# A nanobody against the molybdopterin synthase sulfur carrier subunit

Our target was the sulfur carrier subunit of molybdopterin synthase, from Pseudomonadota: MVKILFFGDLVDTLGMASDEIELQPDVTDVERLLFVLSRRGEMWKKMLLGNPKLSVTVNKQFAEKSSAVKDGDEIALVGFAVA

The starting binder was this nanobody: QVQLVETGGGLVQPGGSLRLSCTASGFTFSSYDMHWVRQAPGKGLEWLSGIIDRLGLAFYADSVKGRFTISRDNAKNTLYLQMNSLQPDDTAVYFCAKAEITGRRRAPRYWGQGTQVTVSS

Modelled complex:
Amino acid sequence: MVKILFFGDLVDTLGMASDEIELQPDVTDVERLLFVLSRRGEMWKKMLLGNPKLSVTVNKQFAEKSSAVKDGDEIALVGFAVA
Amino acid sequence: QVQLVETGGGLVQPGGSLRLSCTASGFTFSSYDMHWVRQAPGKGLEWLSGIIDRLGLAFYADSVKGRFTISRDNAKNTLYLQMNSLQPDDTAVYFCAKAEITGRRRAPRYWGQGTQVTVSS
Repeated sequence: MVKILFFGDLVDTLGMASDEIELQPDVTDVERLLFVLSRRGEMWKKMLLGNPKLSVTVNKQFAEKSSAVKDGDEIALVGFAVA
Repeated sequence: QVQLVETGGGLVQPGGSLRLSCTASGFTFSSYDMHWVRQAPGKGLEWLSGIIDRLGLAFYADSVKGRFTISRDNAKNTLYLQMNSLQPDDTAVYFCAKAEITGRRRAPRYWGQGTQVTVSS
């Protein structure tokens, strides 16, 4: 299981402040995790895949799309709207 | 009662620097995420930067990343914004904002009167 925290406008646009999901064996990095979450709907796809301003952390450290994720990790997704 | 008071604005030339301060009272300052937003003449609010305490990290809008630095001093109940390499597009009223957990949301809900920053030759 990984814990996912949402910050900023993501809370309002995605409708939740936190989630917990089970990692499938092939979900080993941030990019794949974002793809899994994006399948939830068009807003998820827009905010997680189509948003160049999205910031991601893994265990309170800034992460990139290639950063590893594993069972027990805490992932934060941070997006603040620009007017 | 929650109060946020921004100071440190003024007139600067392009390329100049300013340091904004936000003094907070009426709540436990160290317990809340804090943000800076601005409003340019005739425009809506623009989020600039925030400190997310749960993560111990600072975040920035692309328009100010590398030029602005947010920090806080919990002993003084004060939030800061160091602004370097200021440009005319940075002309705005700057507000500090306190996050509020209303129900299940984490969004800026309170801000002060603002401080004017004017960047002009």

The site lay mainly on the target's strands and adjoining loops. The binder's CDR2 covered target Phe7, Phe62 and Val78, while binder His35 and Trp47 rested against target Phe80. Binder Arg54 and Arg105 formed salt bridges with target Glu74 and Asp12, respectively. Numbering ran sequentially along each chain, with no antibody scheme.

Every structure and outcome here came from computation, and none was measured in a lab. Each mutant was compared with the best design up to that point, the parent sequence.

## 1. T102S+R106Y

We began in CDR3, where binder Thr102 had no lasting contact with the target and Arg106 lay against target Phe7. In the prediction, this mutant looked like neither a better nor a worse binder, so the parent sequence stayed. Ser102 found no partner either. Tyr106 reached target Gly8, Val11 and Phe80 and made a backbone hydrogen bond to Asp12, but the pair brought no net gain.

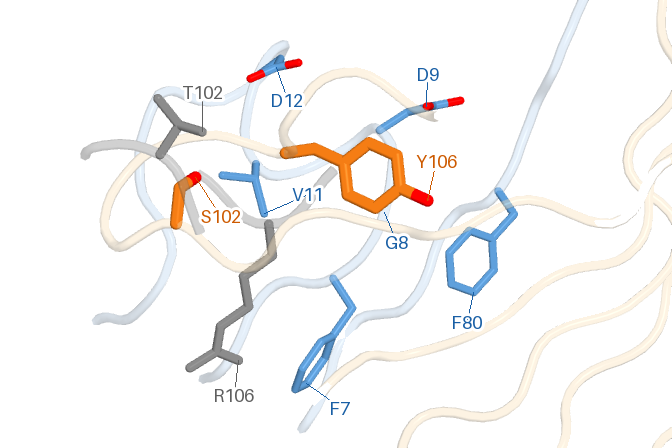
T102S+R106Y, with old side chains gray, new ones orange and target residues blue, including Phe7, Val11, Asp12 and Phe80. Dashes in these pictures mark polar contacts in a single prediction; a bond that most other predictions lack is treated as absent in the text.

## 2. L55W

Binder Leu55, in CDR2, sat against target Phe7 and Ala76. The computed verdict on tryptophan was probably a far worse binder, and leucine stayed. The mutant could not be placed reliably on the target, perhaps because the indole needed more room than this spot offered.

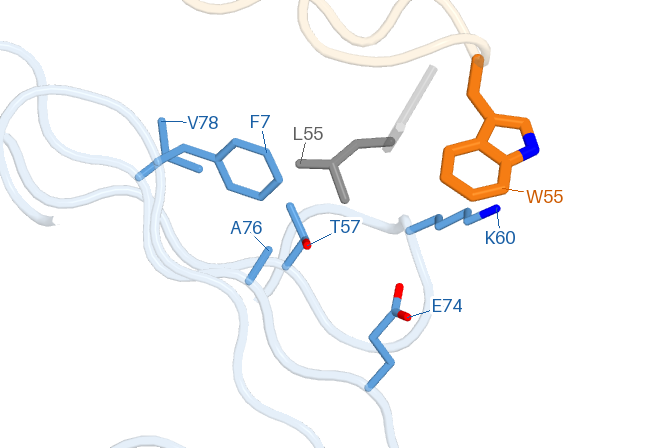
L55W overlaid on the parent's pose, near target Phe7, Ala76 and Val78.

## 3. L57F

Nearby, binder Leu57 touched the target's Thr57 and Phe62. After L57F, the binder was predicted to hold on far more loosely, and the change was dropped. No trustworthy binding arrangement emerged. A rigid ring may have fitted poorly where leucine lay.

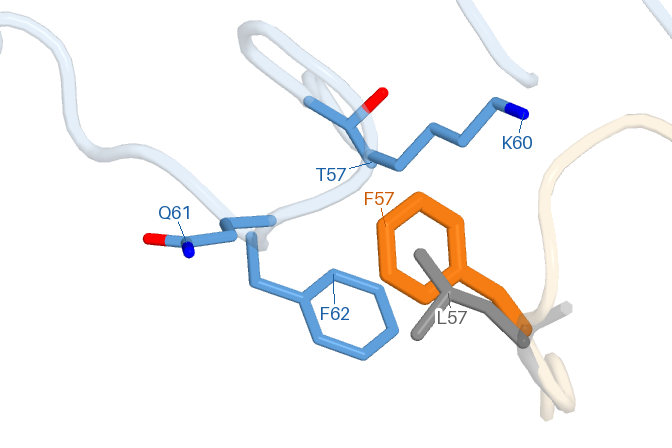
L57F overlaid on the parent's pose, near target Thr57, Lys60 and Phe62.

## 4. P108I

Binder Pro108, in CDR3, made no consistent contact with the target. Our model estimated that P108I left binding about the same, and the parent sequence stood. Isoleucine did not engage the target in this setting either, which probably explained the tie.

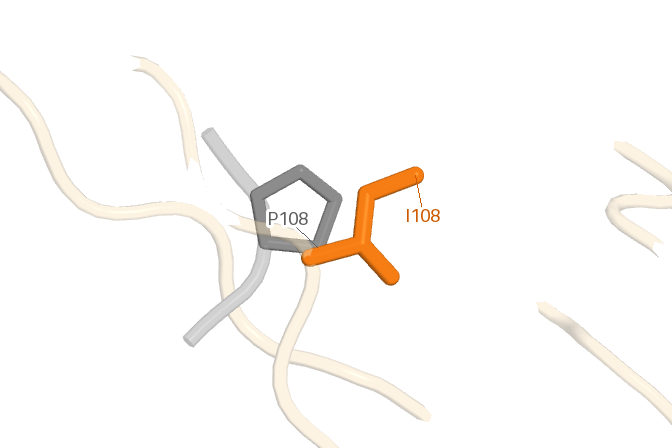
P108I, with no target residue close enough to be drawn.

## 5. L57S+R106V

This mutant replaced binder Leu57, which touched target Thr57 and Phe62, and binder Arg106, which touched target Phe7. It looked like a far worse binder in the prediction and was set aside. Its position on the target was uncertain. Small, polar serine may have given up useful hydrophobic contact, but we could not blame either change alone.

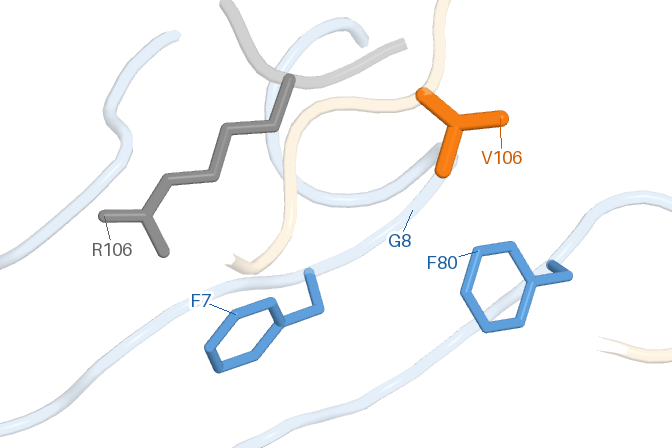
R106V overlaid on the parent's pose, near target Phe7, Gly8 and Phe80.

## 6. H35L+R106K

Binder His35, in CDR1, leaned on target Phe80, and here it changed together with binder Arg106, the neighbour of target Phe7. The model's reading was probably a much weaker binder, so neither change was kept. With no dependable structure of the complex, contacts could not tell us which change mattered.

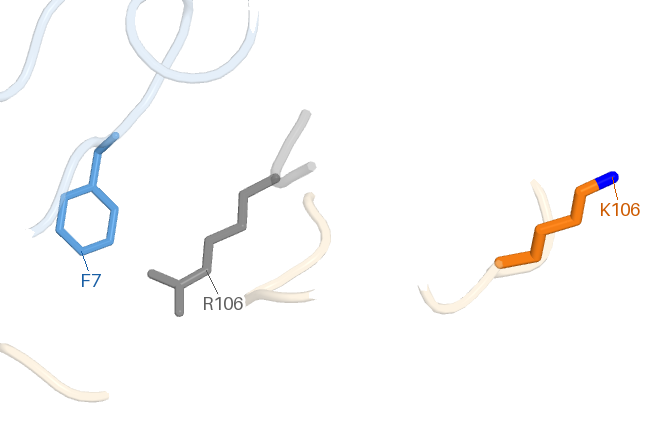
R106K overlaid on the parent's pose, beside target Phe7.

## 7. D53V+R106Y

Binder Asp53, in CDR2, had no regular target partner, while Arg106 still lay against target Phe7. After D53V+R106Y, the binder was predicted to hold on far more tightly, and this became the parent sequence.

Tyr106 spread across target Phe7, Gly8, Val11 and Phe80, a nonpolar patch well suited to a ring. Val53 made no lasting contact. It was tempting to credit tyrosine alone, but alongside T102S it had only tied. Replacing Asp53 may have helped indirectly, by removing a charge or settling CDR2, so the credit went to the pair.

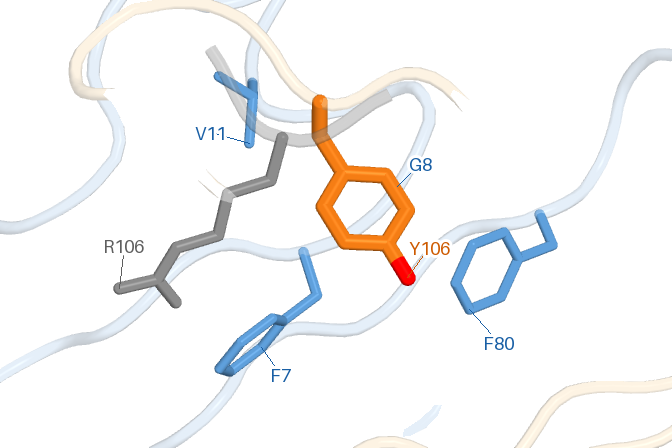
R106Y among target Phe7, Gly8, Val11 and Phe80.

## 8. R54A

Binder Arg54, in CDR2, had mixed surroundings. It lay along target Leu5 and Phe7 and formed a salt bridge with Glu74, but it also came near the target's positive Lys3 and Lys60. Our model estimated that R54A greatly diminished binding, and arginine stayed. Ala54 touched only target Phe7. The bridge and the long side chain were apparently worth more than any relief from repulsion.

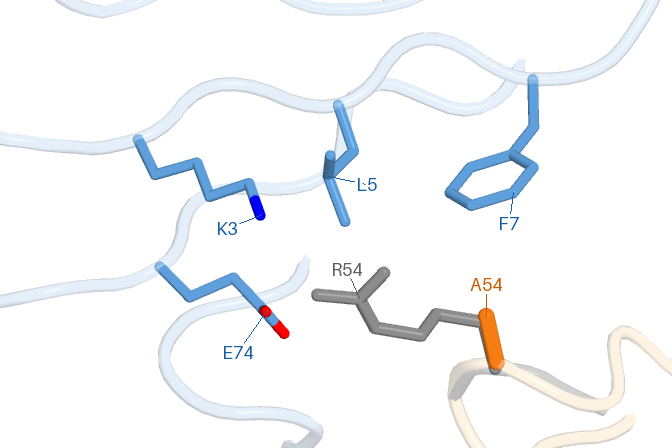
R54A near target Lys3, Leu5, Phe7 and Glu74.

## 9. I52W

Binder Ile52, also in CDR2, nestled among target Phe7, Val78 and Phe80. As modelled, the I52W mutant looked like a far worse binder and was discarded. It found no convincing placement, suggesting that this hydrophobic cluster had little space for so large a side chain.

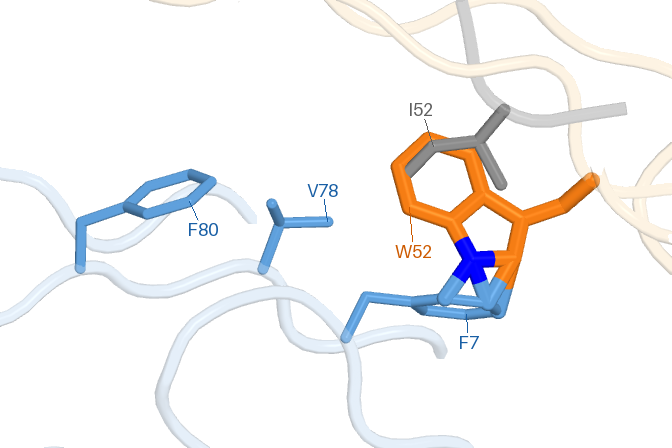
I52W with target Phe7, Val78 and Phe80.

## 10. G103V

Binder Gly103, in CDR3, only grazed target Ala17. The computed verdict on G103V was probably a better binder, and it entered the parent sequence. Val103 formed a hydrogen bond with target Ala17, backbone to backbone. How could a side chain help with that? Valine allows fewer conformations than glycine, so it may have held the loop in a suitable shape.

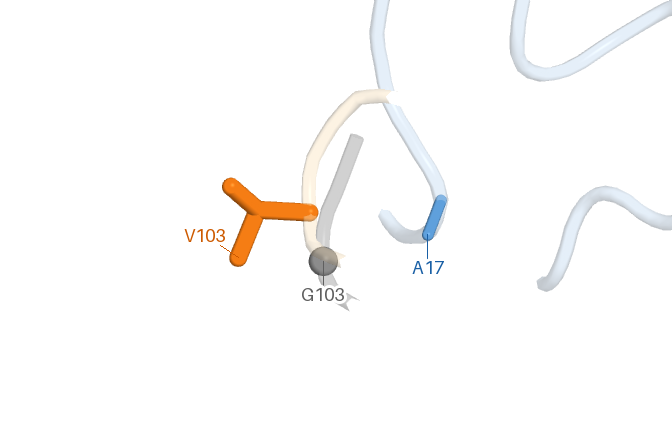
G103V beside target Ala17.

## 11. L57I

Here binder Leu57, against target Thr57 and Phe62, became its isomer. After L57I, the binder was expected to hold on more loosely, so leucine remained. Ile57 kept target Phe62 but traded Thr57 for Lys60. Taken with the phenylalanine and serine mutants, this suggested that leucine's particular shape mattered, beyond its hydrophobicity.

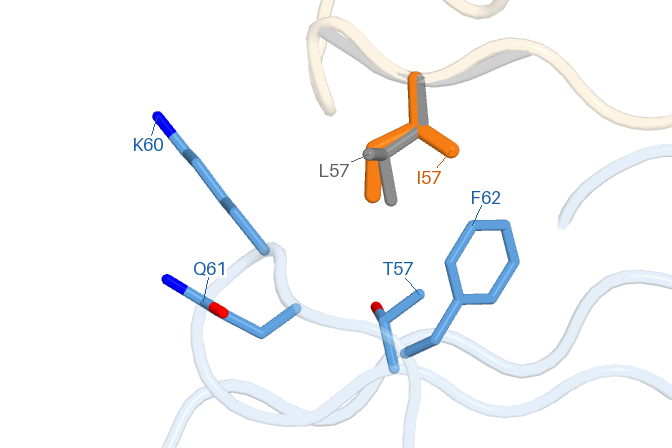
L57I near target Thr57, Lys60 and Phe62.

## 12. R54E

This change reversed the charge of binder Arg54, which touched target Leu5 and Phe7 and paired with Glu74, near Lys3 and Lys60. Our model estimated that R54E diminished binding, and it was not kept. Glu54 still touched target Phe7 but now faced a like charge in Glu74. As with alanine, losing the bridge and the Leu5 contact probably hurt, though the contacts did not explain why alanine's setback was larger.

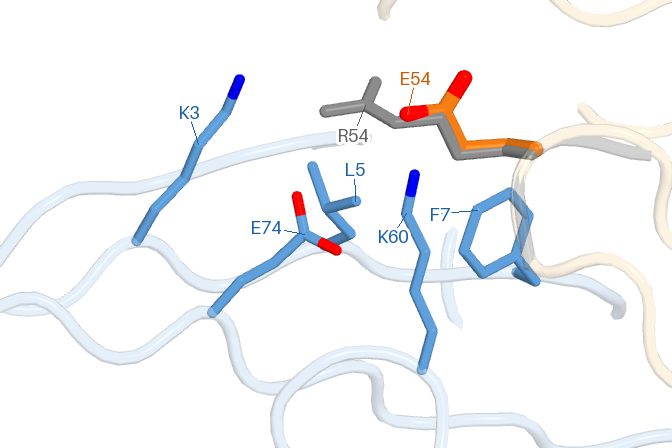
R54E near target Lys3, Phe7, Lys60 and Glu74.

## 13. H35W

Binder His35, against target Phe80, was given a larger ring system. The H35W mutant looked like a worse binder in the prediction, and histidine stayed. Trp35 still touched Phe80, but the backbone hydrogen bonds that the parent sequence now had, from binder Val103 to target Ala17 and from binder Tyr106 to target Asp12, disappeared. The extra bulk may have nudged CDR3 out of position.

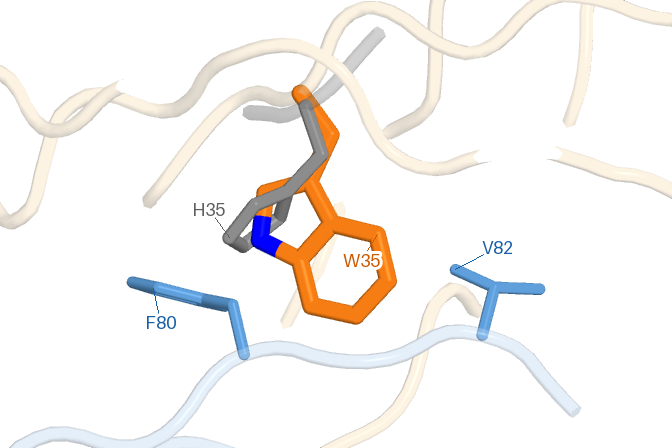
H35W beside target Phe80 and Val82.

## 14. P108I

Binder Pro108 still had no steady partner when this change recurred, now in a parent carrying Val53, Val103 and Tyr106. The model's reading was probably a better binder, and the change was carried forward. This time Ile108 reached target Phe80. The intervening changes had perhaps repositioned CDR3, a reminder that the same change can fare differently in a different background.

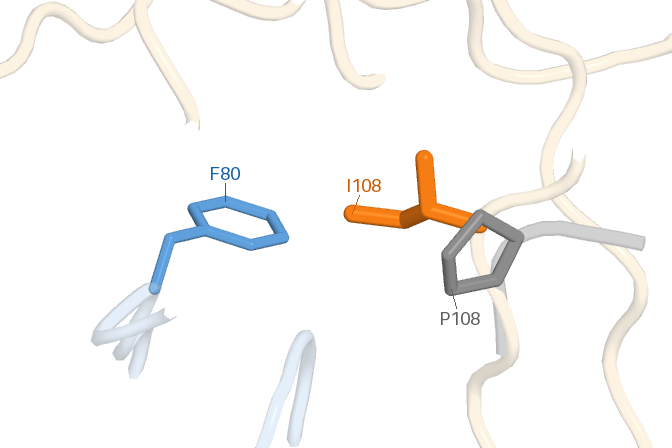
P108I beside target Phe80.

## 15. R54G+Y106R

Binder Arg54 engaged target Leu5, Phe7 and Glu74, while binder Tyr106 covered target Phe7, Gly8, Val11 and Phe80 and hydrogen bonded to Asp12. After R54G+Y106R, the predicted grip was far looser, and the parent sequence stood.

Gly54 merely brushed target Lys60. Arg106 left the nonpolar patch to lie against target Asp12 and form a salt bridge with it. Binder Val103 also lost its bond to target Ala17, and binder Ile108 came off Phe80. The new bridge apparently could not repay these losses, though each change's share was unknown.

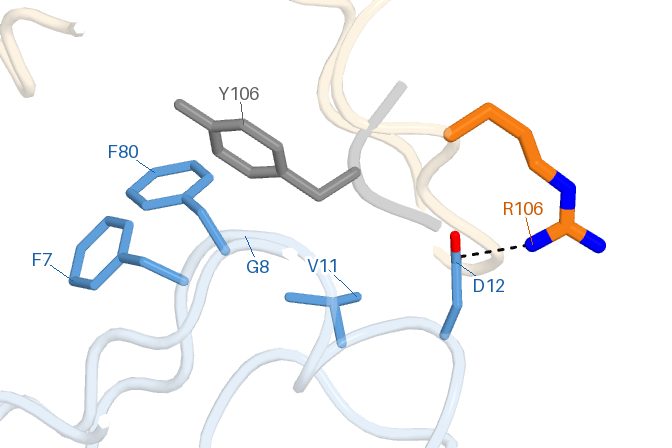
Y106R near target Phe7, Val11, Asp12 and Phe80.

## 16. Y106F

This change removed just the hydroxyl from binder Tyr106, on the patch spanning target Phe7, Gly8, Val11 and Phe80. Our model estimated that it sharply diminished binding, so tyrosine stayed. Phe106 kept most of the patch and the backbone bond to target Asp12, but lost Phe7. Elsewhere, binder Ile108 left target Phe80, and a salt bridge from binder framework Asp62 to target Lys53 broke. The hydroxyl may have helped seat the binder, although the contacts did not show how.

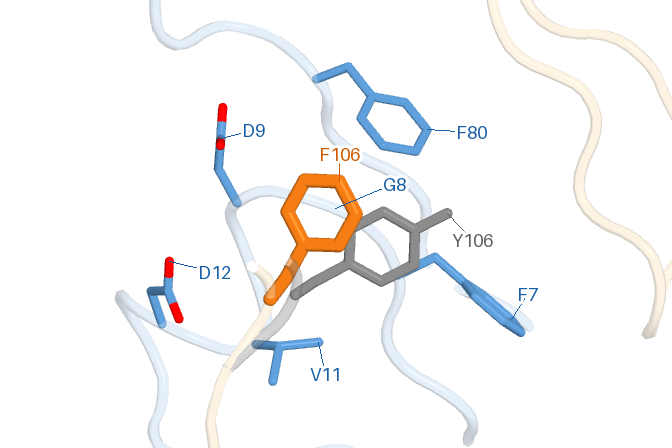
Y106F near target Phe7, Gly8, Val11, Asp12 and Phe80.

## 17. V103F

Binder Val103 met target Ala17 through their backbones. In the prediction, the V103F mutant looked neither better nor worse, and valine remained. Phe103 made the same hydrogen bond, consistent with backbone shape mattering more here than side chain size.

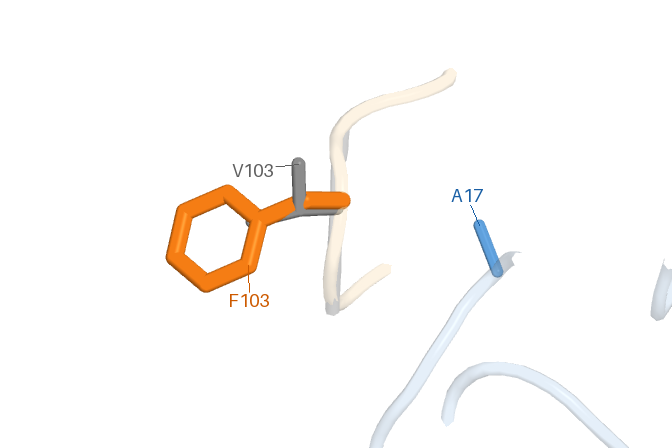
V103F beside target Ala17.

## What this target wanted from a binder

The best design was mutant 14, carrying D53V+G103V+R106Y+P108I. It was predicted to bind far better than the start, with a confidently modelled interface.

Its sequence was: QVQLVETGGGLVQPGGSLRLSCTASGFTFSSYDMHWVRQAPGKGLEWLSGIIVRLGLAFYADSVKGRFTISRDNAKNTLYLQMNSLQPDDTAVYFCAKAEITVRRYAIRYWGQGTQVTVSS

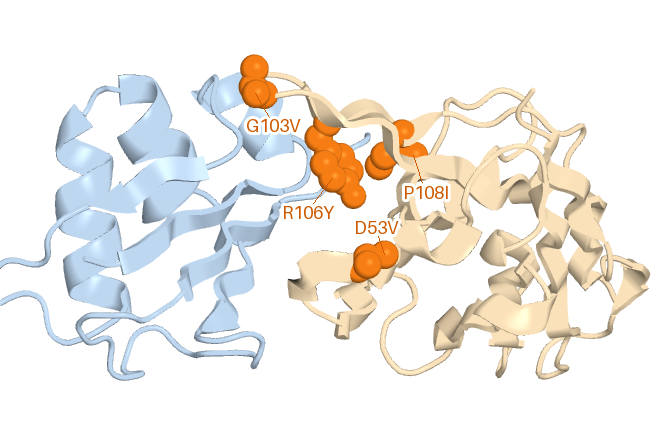
The whole final complex, with the target pale blue, the binder pale orange and side chains that differ from the start as orange spheres.

The predictions favored a closely fitted hydrophobic cover over target Phe7, Val78 and Phe80, built from binder His35, Trp47, Ile52, Leu55, Tyr106 and Ile108, with binder Leu57 and Phe59 extending it onto target Phe62. At binder position 54 they favored arginine, long enough to lie along target Leu5 and Phe7 and charged to pair with Glu74.

In CDR3, they preferred tyrosine specifically at 106, whose gain came together with Val53. Position 103 took either valine or phenylalanine, both supporting the backbone bond to target Ala17. Isoleucine at 108 helped only when it could reach target Phe80.

They disfavored tryptophan at binder positions 35, 52 and 55, phenylalanine or isoleucine at 57, and any tested replacement of Arg54 or Tyr106. As modelled, this target wanted side chains of a matching shape, and extra bulk was no substitute.